# Side-chain substitutions in a nanobody against a Priestia disulfide oxidoreductase

The target is a disulfide oxidoreductase from *Priestia*: MSQKAVVNICVYGAEVICASCVNAPSSKDTFEWLKAALSRKYGQHCFDFIYVDINEQQSDREQTDMCKRILEEEFFYPLVTINGEIAGEGHIQLSHLHQKLQQLV

The starting nanobody, numbered sequentially rather than by an antibody scheme, is: QWQLVESGGGLVQAGGSLRLSCTASGFTNRIYDRGWYRQTAGNEREWVAFILADGQTQYADSVKGRFTISRDNAKNTVYLQMNSLKPEDTAVYYCATYDTSSDDLLVYWGQGTPVTVSS

Here is the predicted structure of the unmutated complex.
């Protein structure tokens, strides 16, 4: 069994769904699917998944700063970070996620 | 365009069973990741179960041992067998299909089928 460190996956998002975005997953839908799909592909023990609602107050400074930047429209949500590094925003590209994960899992 | 139609919801007493169905049209001959979500009034939609393209299943902790997801690929239908129902299972149940065939993740939703579990 591999002894690699647990990879932190954080999804920043909000409940509001644009009406013109019917086929795009919401932030929460993205989070739930990522948990299932990545855990199965790489192993359930490889990840710690966290969902952060950008409209709620956070105790973590890094999360607070990221939520502020998204609310100020510097980035689009859903925003995915892997070990604190941005891996996707708005429109999540699966190939980019897998490319970043290859060296960590 | 994907079209997903849920059926099988209704009123049932606690301890009872229901079987939900979700039939798809407009899909290609590809097998997709599919699942069920549920939503109560005033709350966010909650994930219930997935059946992934390779046939593996996963369940939310709140339904493990009581619910079973399955599929019939010939009918383009996914099922949710719900046993030992509790009042907290009361919700509108939505099926979802995730299309991962392109690099862009897409999701398609059904209209929802209401389930009421009375005590």
């Amino acid at each position: 069994m591999s002894q690699k460190a647990v990879v932190n996956i954080c999804v920043y998002g909000a409940e509001v769904i644009c009406a013109s975005c019917v086929n795009a997953p919401s932030s929460k839908d993205t989070f739930e699917w990522l948990k299932a799909a990545l855990s199965r592909k790489y192993g359930q023990h490889c990840f710690d998944f966290i969902y952060v609602d950008i409209n709620e107050q956070q105790s973590d400074r890094e999360q607070t700063d990221m939520c502020k930047r998204i609310l100020e429209e510097e980035f689009f949500y859903p925003l995915v970070t892997i070990n604190g590094e941005i891996a996707g925003e708005g429109h999540i590209q699966l190939s980019h996620l897998h490319q970043k994960l290859q060296q960590l899992v | 365009q994907w079209q997903l139609v849920e059926s099988g919801g209704g009123l049932v007493q606690a301890g009872g069973s229901l079987r939900l169905s979700c039939t798809a049209s407009g899909f290609t001959n590809r097998i997709y990741d599919r699942g069920w979500y549920r939503q109560t009034a005033g709350n966010e939609r909650e994930w219930v179960a997935f059946i992934l393209a390779d046939g593996q299943t996963q369940y939310a902790d709140s339904v493990k041992g009581r619910f079973t997801i399955s599929r019939d690929n010939a009918k383009n239908t996914v099922y949710l067998q719900m046993n030992s129902l509790k009042p907290e299972d009361t919700a509108v149940y939505y099926c979802a299909t995730y299309d991962t065939s392109s690099d862009d993740l897409l999701v398609y939703w059904g209209q929802g089928t209401p389930v009421t579990v009375s005590s």

However plausible, the structures and binding effects described here are computed predictions, not measurements.

## The CDR3 backbone contacts and the edge of CDR2

Predicted binding for the Val107→Tyr design is weaker than for the starting nanobody, the initial baseline. Val107, in CDR3, shares a main-chain hydrogen bond with target Asn23 and rests against target Pro25. The variant cannot be placed reliably, but a large aromatic ring plausibly crowds a spot where the two backbones must approach closely.

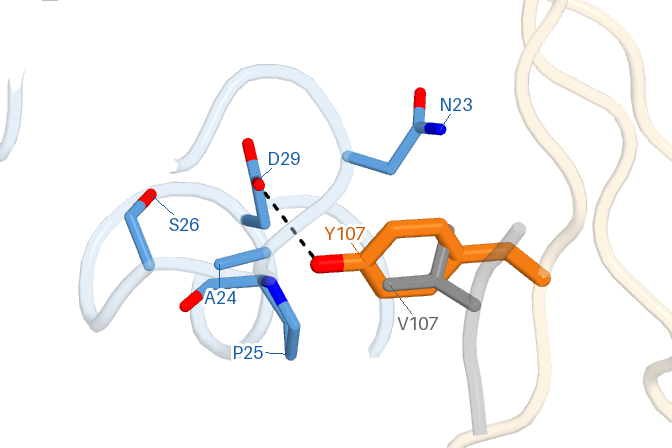
Val107→Tyr beside target Asn23, Pro25 and Asp29, with the old side chain gray, the new one orange and target residues blue. Throughout, dashed lines are the polar contacts of just the one model drawn; only those that persist from model to model count as bonds in the text.

Asp54→Glu is expected to weaken binding. Asp54, in CDR2, only grazes target Arg40, and the position of the glutamate is uncertain. Since the charge is preserved, the longer side chain is the likely difficulty.

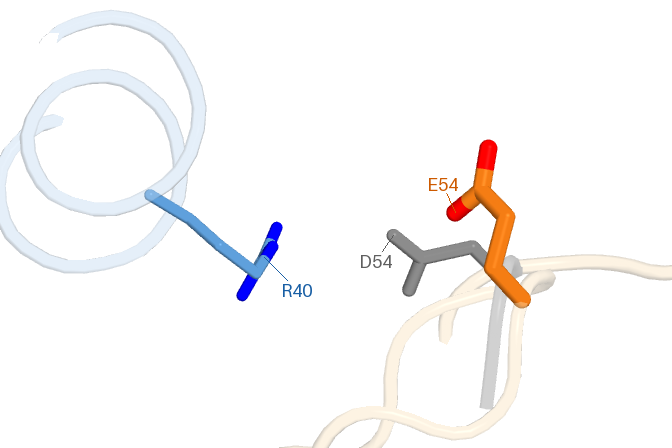
Asp54→Glu near target Arg40, with the variant laid onto the baseline pose.

The binder with Asp103→Ser is predicted to hold the target less tightly than the baseline. Asp103 lies against target Gln93 and hydrogen-bonds to the backbone of target Leu94 and Ser95, as well as to the Ser95 side chain. No dependable structure emerges for serine, which is shorter, uncharged and probably less suited to the exposed amides at the start of this helix.

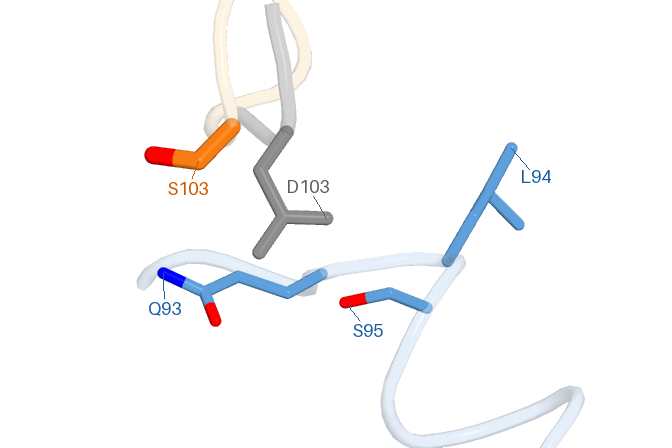
Asp103→Ser with target Gln93, Leu94 and Ser95.

## The surface around target Pro25, Asp29 and Trp33

Computed binding strength for Tyr98→Val is far lower than for the baseline. The tyrosine, in CDR3, leans on target Trp33 and hydrogen-bonds to the backbone of target Asp29. Valine's contacts are unresolved, but it presumably lacks the reach to do either.

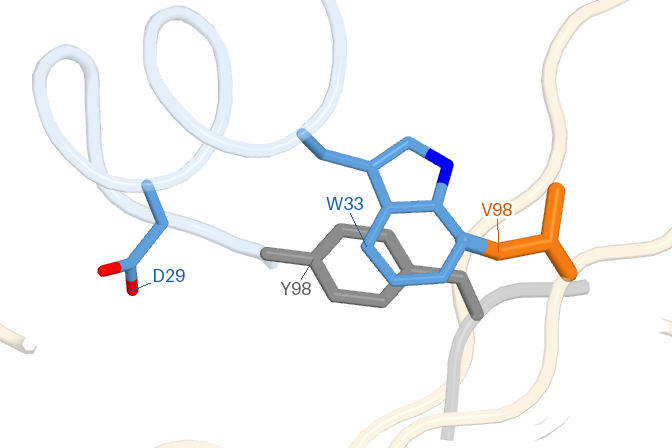
Tyr98→Val with target Asp29 and Trp33.

Val107→Met is expected to weaken binding greatly, and it yields no trustworthy complex. Methionine is hydrophobic like valine, so that property alone seems insufficient beside target Pro25. A compact, β-branched side chain may help hold the backbone in position to bond with target Asn23.

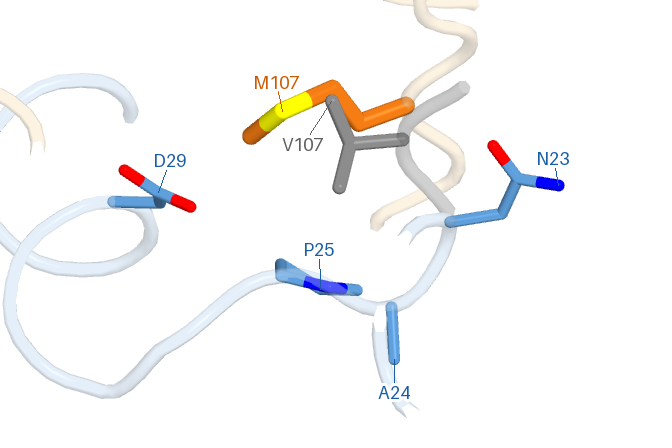
Val107→Met with target Asn23, Ala24, Pro25 and Asp29.

The Tyr98→Asn/Leu105→Tyr/Leu106→Trp design is predicted to bind far less avidly than the baseline. It removes the ring beside target Trp33 while enlarging both Leu105, which touches target Pro25 and Trp33, and Leu106, which touches target Asn23. The new arrangement is uncertain, and the loss cannot be assigned to any one substitution.

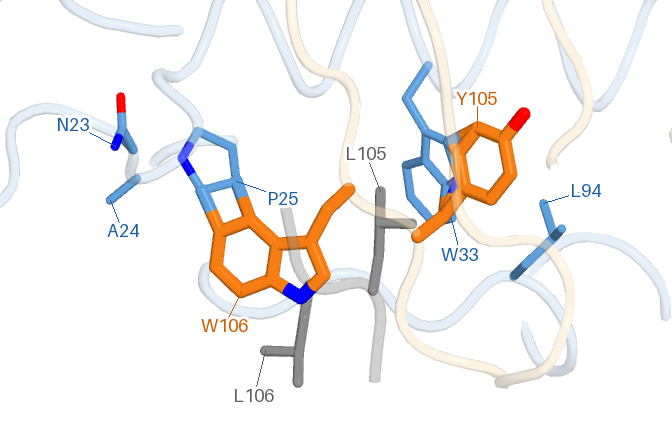
Leu105→Tyr/Leu106→Trp with target Asn23, Pro25, Trp33 and Leu94.

Modelled binding for Gln56→Gly/Gln58→Ala/Tyr98→Phe is stronger than for the starting nanobody, and this design becomes the baseline. In CDR2, Gly56 keeps little of the glutamine's contact with target Arg40, while Ala58 gives up a hydrogen bond to the backbone of target Ala36 and scarcely reaches that residue. Phe98 loses the hydrogen bond to target Asp29 but lies against both Asp29 and Trp33. These polar bonds therefore appear dispensable, although the contacts neither explain the gain nor show which substitution supplies it.

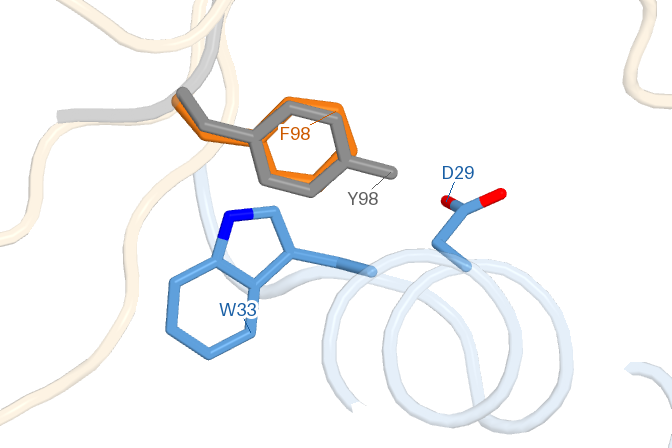
Tyr98→Phe with target Asp29 and Trp33.

Phe98→Trp is expected to improve binding, and it joins the baseline. The indole keeps the contacts with target Asp29 and Trp33 and extends to target Pro25. Together with the valine result, this suggests that position 98 rewards a broad aromatic face able to span the target's helix and the loop before it.

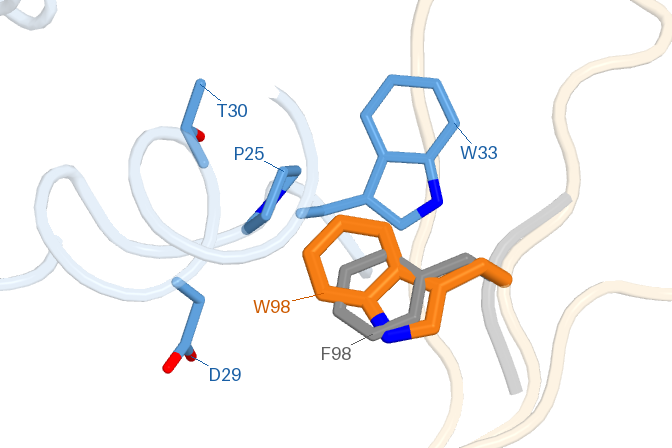
Phe98→Trp with target Pro25, Asp29, Thr30 and Trp33.

## CDR3 and the target segment from His91 to Ser95

The binder with Asp104→Thr/Leu106→Ile/Tyr108→His is predicted to bind about as avidly as the baseline, which stays unchanged. Thr104 settles against target His91, which the aspartate only skims, and binder Asp103 draws closer to target Ser95. Ile106 preserves the leucine's contact with target Asn23, whereas His108 largely loses the tyrosine's contact with the same residue. Gains and losses may cancel here.

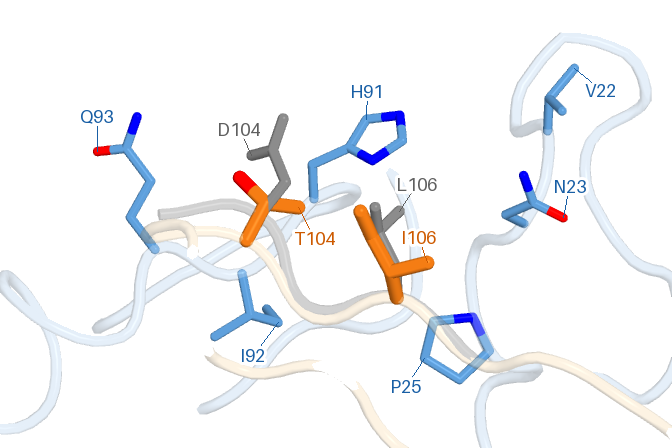
Asp104→Thr/Leu106→Ile with target Asn23, Pro25, His91 and Gln93.

Predicted binding for Thr100→Leu falls far below the baseline. Thr100 fits against target Trp33 and Leu94. Although these neighbours are hydrophobic, the space beside them may be too small for leucine, an inference that lacks a reliable structure of the variant to support it.

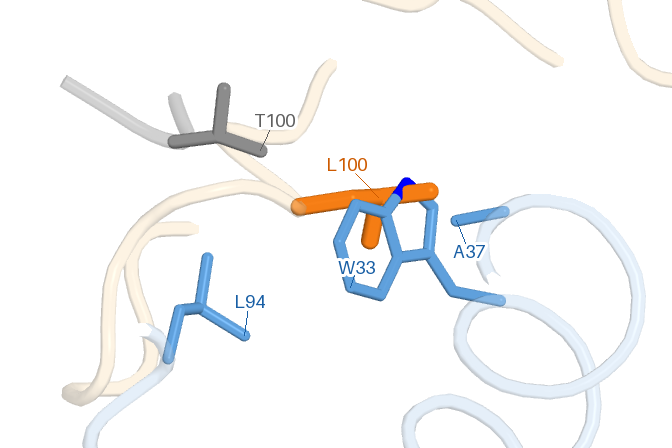
Thr100→Leu near target Trp33, Ala37 and Leu94, with the variant laid onto the baseline pose.

Asp104→Ile is expected to strengthen binding and is retained. The aspartate makes only glancing contact with target His91, Ile92 and Gln93, whereas isoleucine rests on His91. As in the design containing Thr104, binder Asp103 also gains close contact with target Ser95. An uncharged, branched side chain probably covers the histidine ring better than a carboxylate, which is costly to withdraw from water.

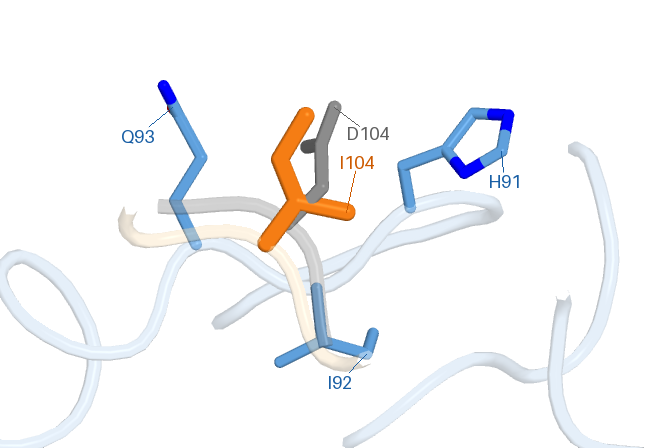
Asp104→Ile with target His91, Ile92 and Gln93.

The Leu105→Met design is predicted to bind more avidly than the baseline and replaces it. Methionine keeps the leucine's contacts with target Pro25 and Trp33 and also reaches target Thr30, Leu34, Ile92 and Leu94. Its flexible, unbranched chain appears to thread into a largely hydrophobic pocket between the helix and the facing segment, where leucine occupies only the entrance.

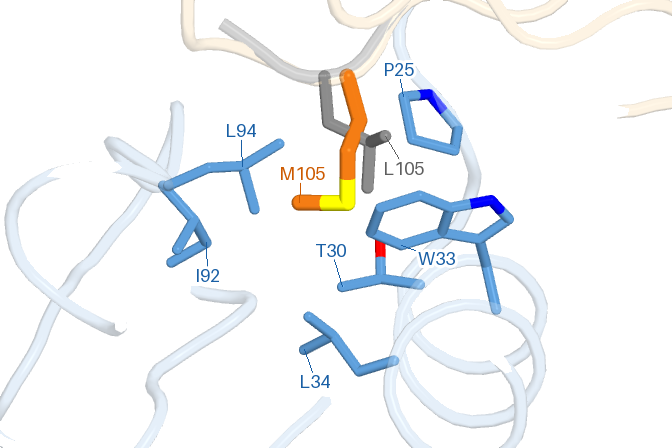
Leu105→Met among target Pro25, Thr30, Trp33, Leu34, Ile92 and Leu94.

## The polar contacts at target Arg40 and Ser95

Computed affinity for Asp54→Trp is much lower than for the baseline, in which Asp54 now lies against target Arg40 and forms a salt bridge with it. Tryptophan cannot supply the negative charge, and its placement is unresolved. Because glutamate also fares worse in the starting background, this position seems to favor a short side chain as well as an acidic one.

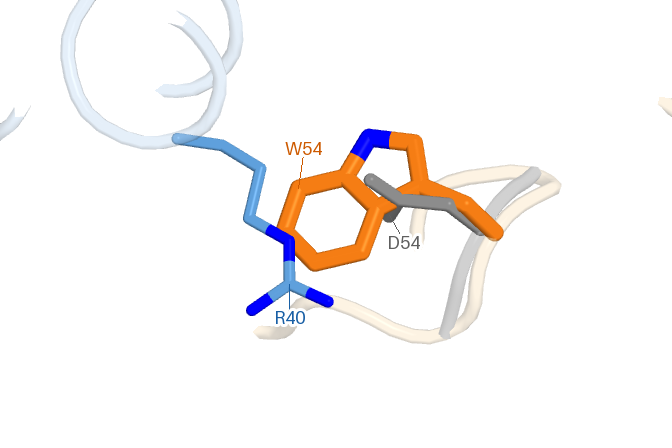
Asp54→Trp near target Arg40, with the variant laid onto the baseline pose.

Asp103→Arg is expected to weaken binding severely. The hydrogen bonds to target Leu94 and Ser95 disappear, and the arginine merely brushes target Ile92 and Gln93. Binder Met105 also loses touch with target Leu34. A long, positive side chain is a poor match for the partially positive start of a helix, and the disturbance seems to spread along CDR3.

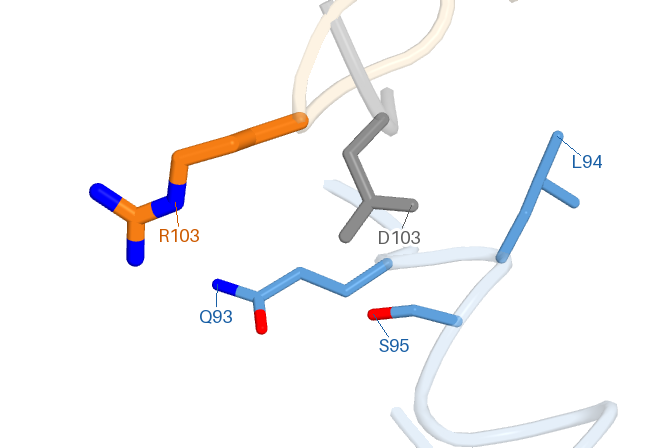
Asp103→Arg with target Gln93, Leu94 and Ser95.

## The target loop from Asn23 to Pro25

The binder with Val107→Lys is predicted to bind far less tightly than the baseline. Valine provides backbone hydrogen bonding to target Asn23 and nonpolar contact with target Pro25, while the lysine design has no well-defined position on the target. Aromatic, hydrophobic and charged replacements all fare worse, which points to their greater length or lack of β-branching as the shared problem.

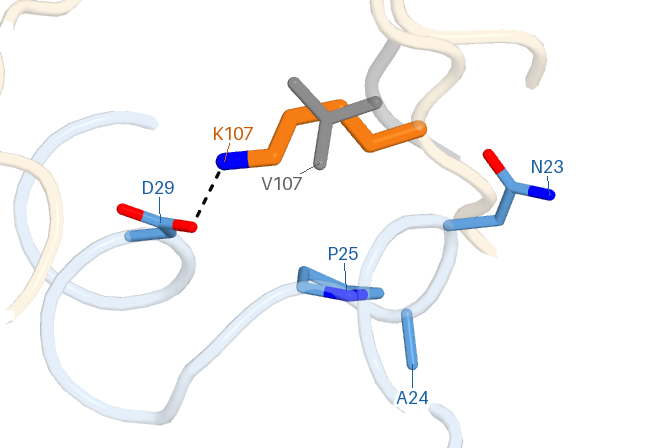
Val107→Lys with target Asn23, Ala24, Pro25 and Asp29.

Modelled binding strength for Trp98→Phe is lower than for the baseline. The smaller ring keeps target Trp33 but loses target Pro25 and Asp29, and binder Met105 no longer reaches target Leu34, Ile92 or Leu94. Tryptophan may thus contribute both directly and by helping to seat the methionine.

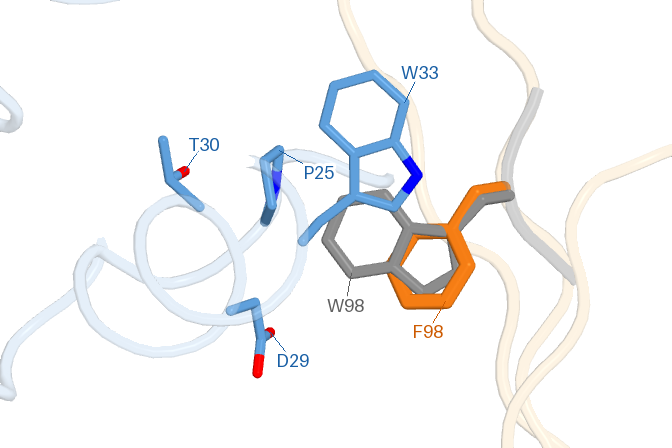
Trp98→Phe with target Pro25, Asp29, Thr30 and Trp33.

Tyr108→His is expected to weaken binding sharply. Tyrosine lies against target Asn23, which the smaller histidine hardly reaches, though this alone does not readily explain so large a loss. The same substitution is tolerated alongside Asp104→Thr/Leu106→Ile in an earlier baseline, so either those changes compensate or its cost depends on the background.

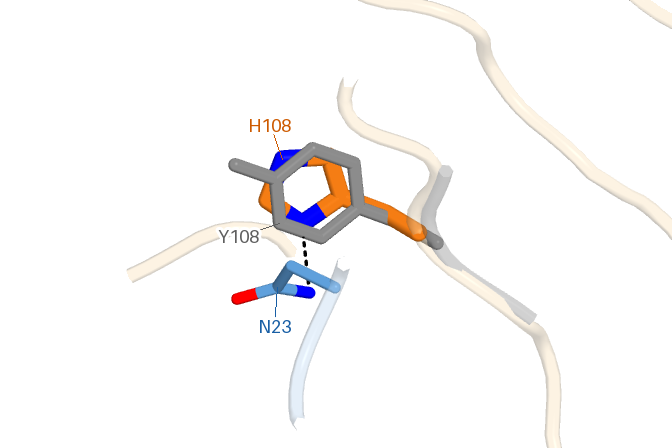
Tyr108→His beside target Asn23.

## The interface as a whole

The best design carries Gln56→Gly/Gln58→Ala/Tyr98→Trp/Asp104→Ile/Leu105→Met. It is predicted to bind far more strongly than the starting nanobody, and its interface is modelled with confidence.

Its sequence is: QWQLVESGGGLVQAGGSLRLSCTASGFTNRIYDRGWYRQTAGNEREWVAFILADGGTAYADSVKGRFTISRDNAKNTVYLQMNSLKPEDTAVYYCATWDTSSDIMLVYWGQGTPVTVSS

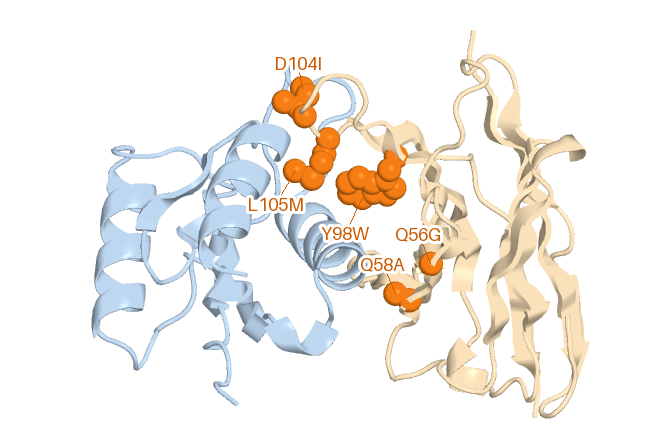
The complete final complex, with the target pale blue, the binder pale orange and the side chains that differ from the start as orange spheres.

The predictions favor a binder whose CDR3 builds a hydrophobic core around target Pro25 and Trp33. This calls for a large aromatic at binder position 98, preferably tryptophan, a slender methionine at 105 to enter the pocket, and an uncharged, branched residue such as isoleucine at 104 against target His91. Around that core they favor aspartate at 103 for target Leu94 and Ser95, aspartate at 54 for target Arg40, and tyrosine at 108 for target Asn23. Binder Asp33, Arg45, Trp47, Phe50, Leu52 and Trp109 also contact the target helix, but no design tests them.

The predictions argue against enlarging the binder's compact Thr100 or Val107, shrinking the rings at 98 or 108, and replacing the aspartates at 54 or 103. The glutamines at 56 and 58 appear unnecessary. Added reach seems to help where the target has room for it, at positions 98 and 105, while the tightly fitted sites favor short side chains.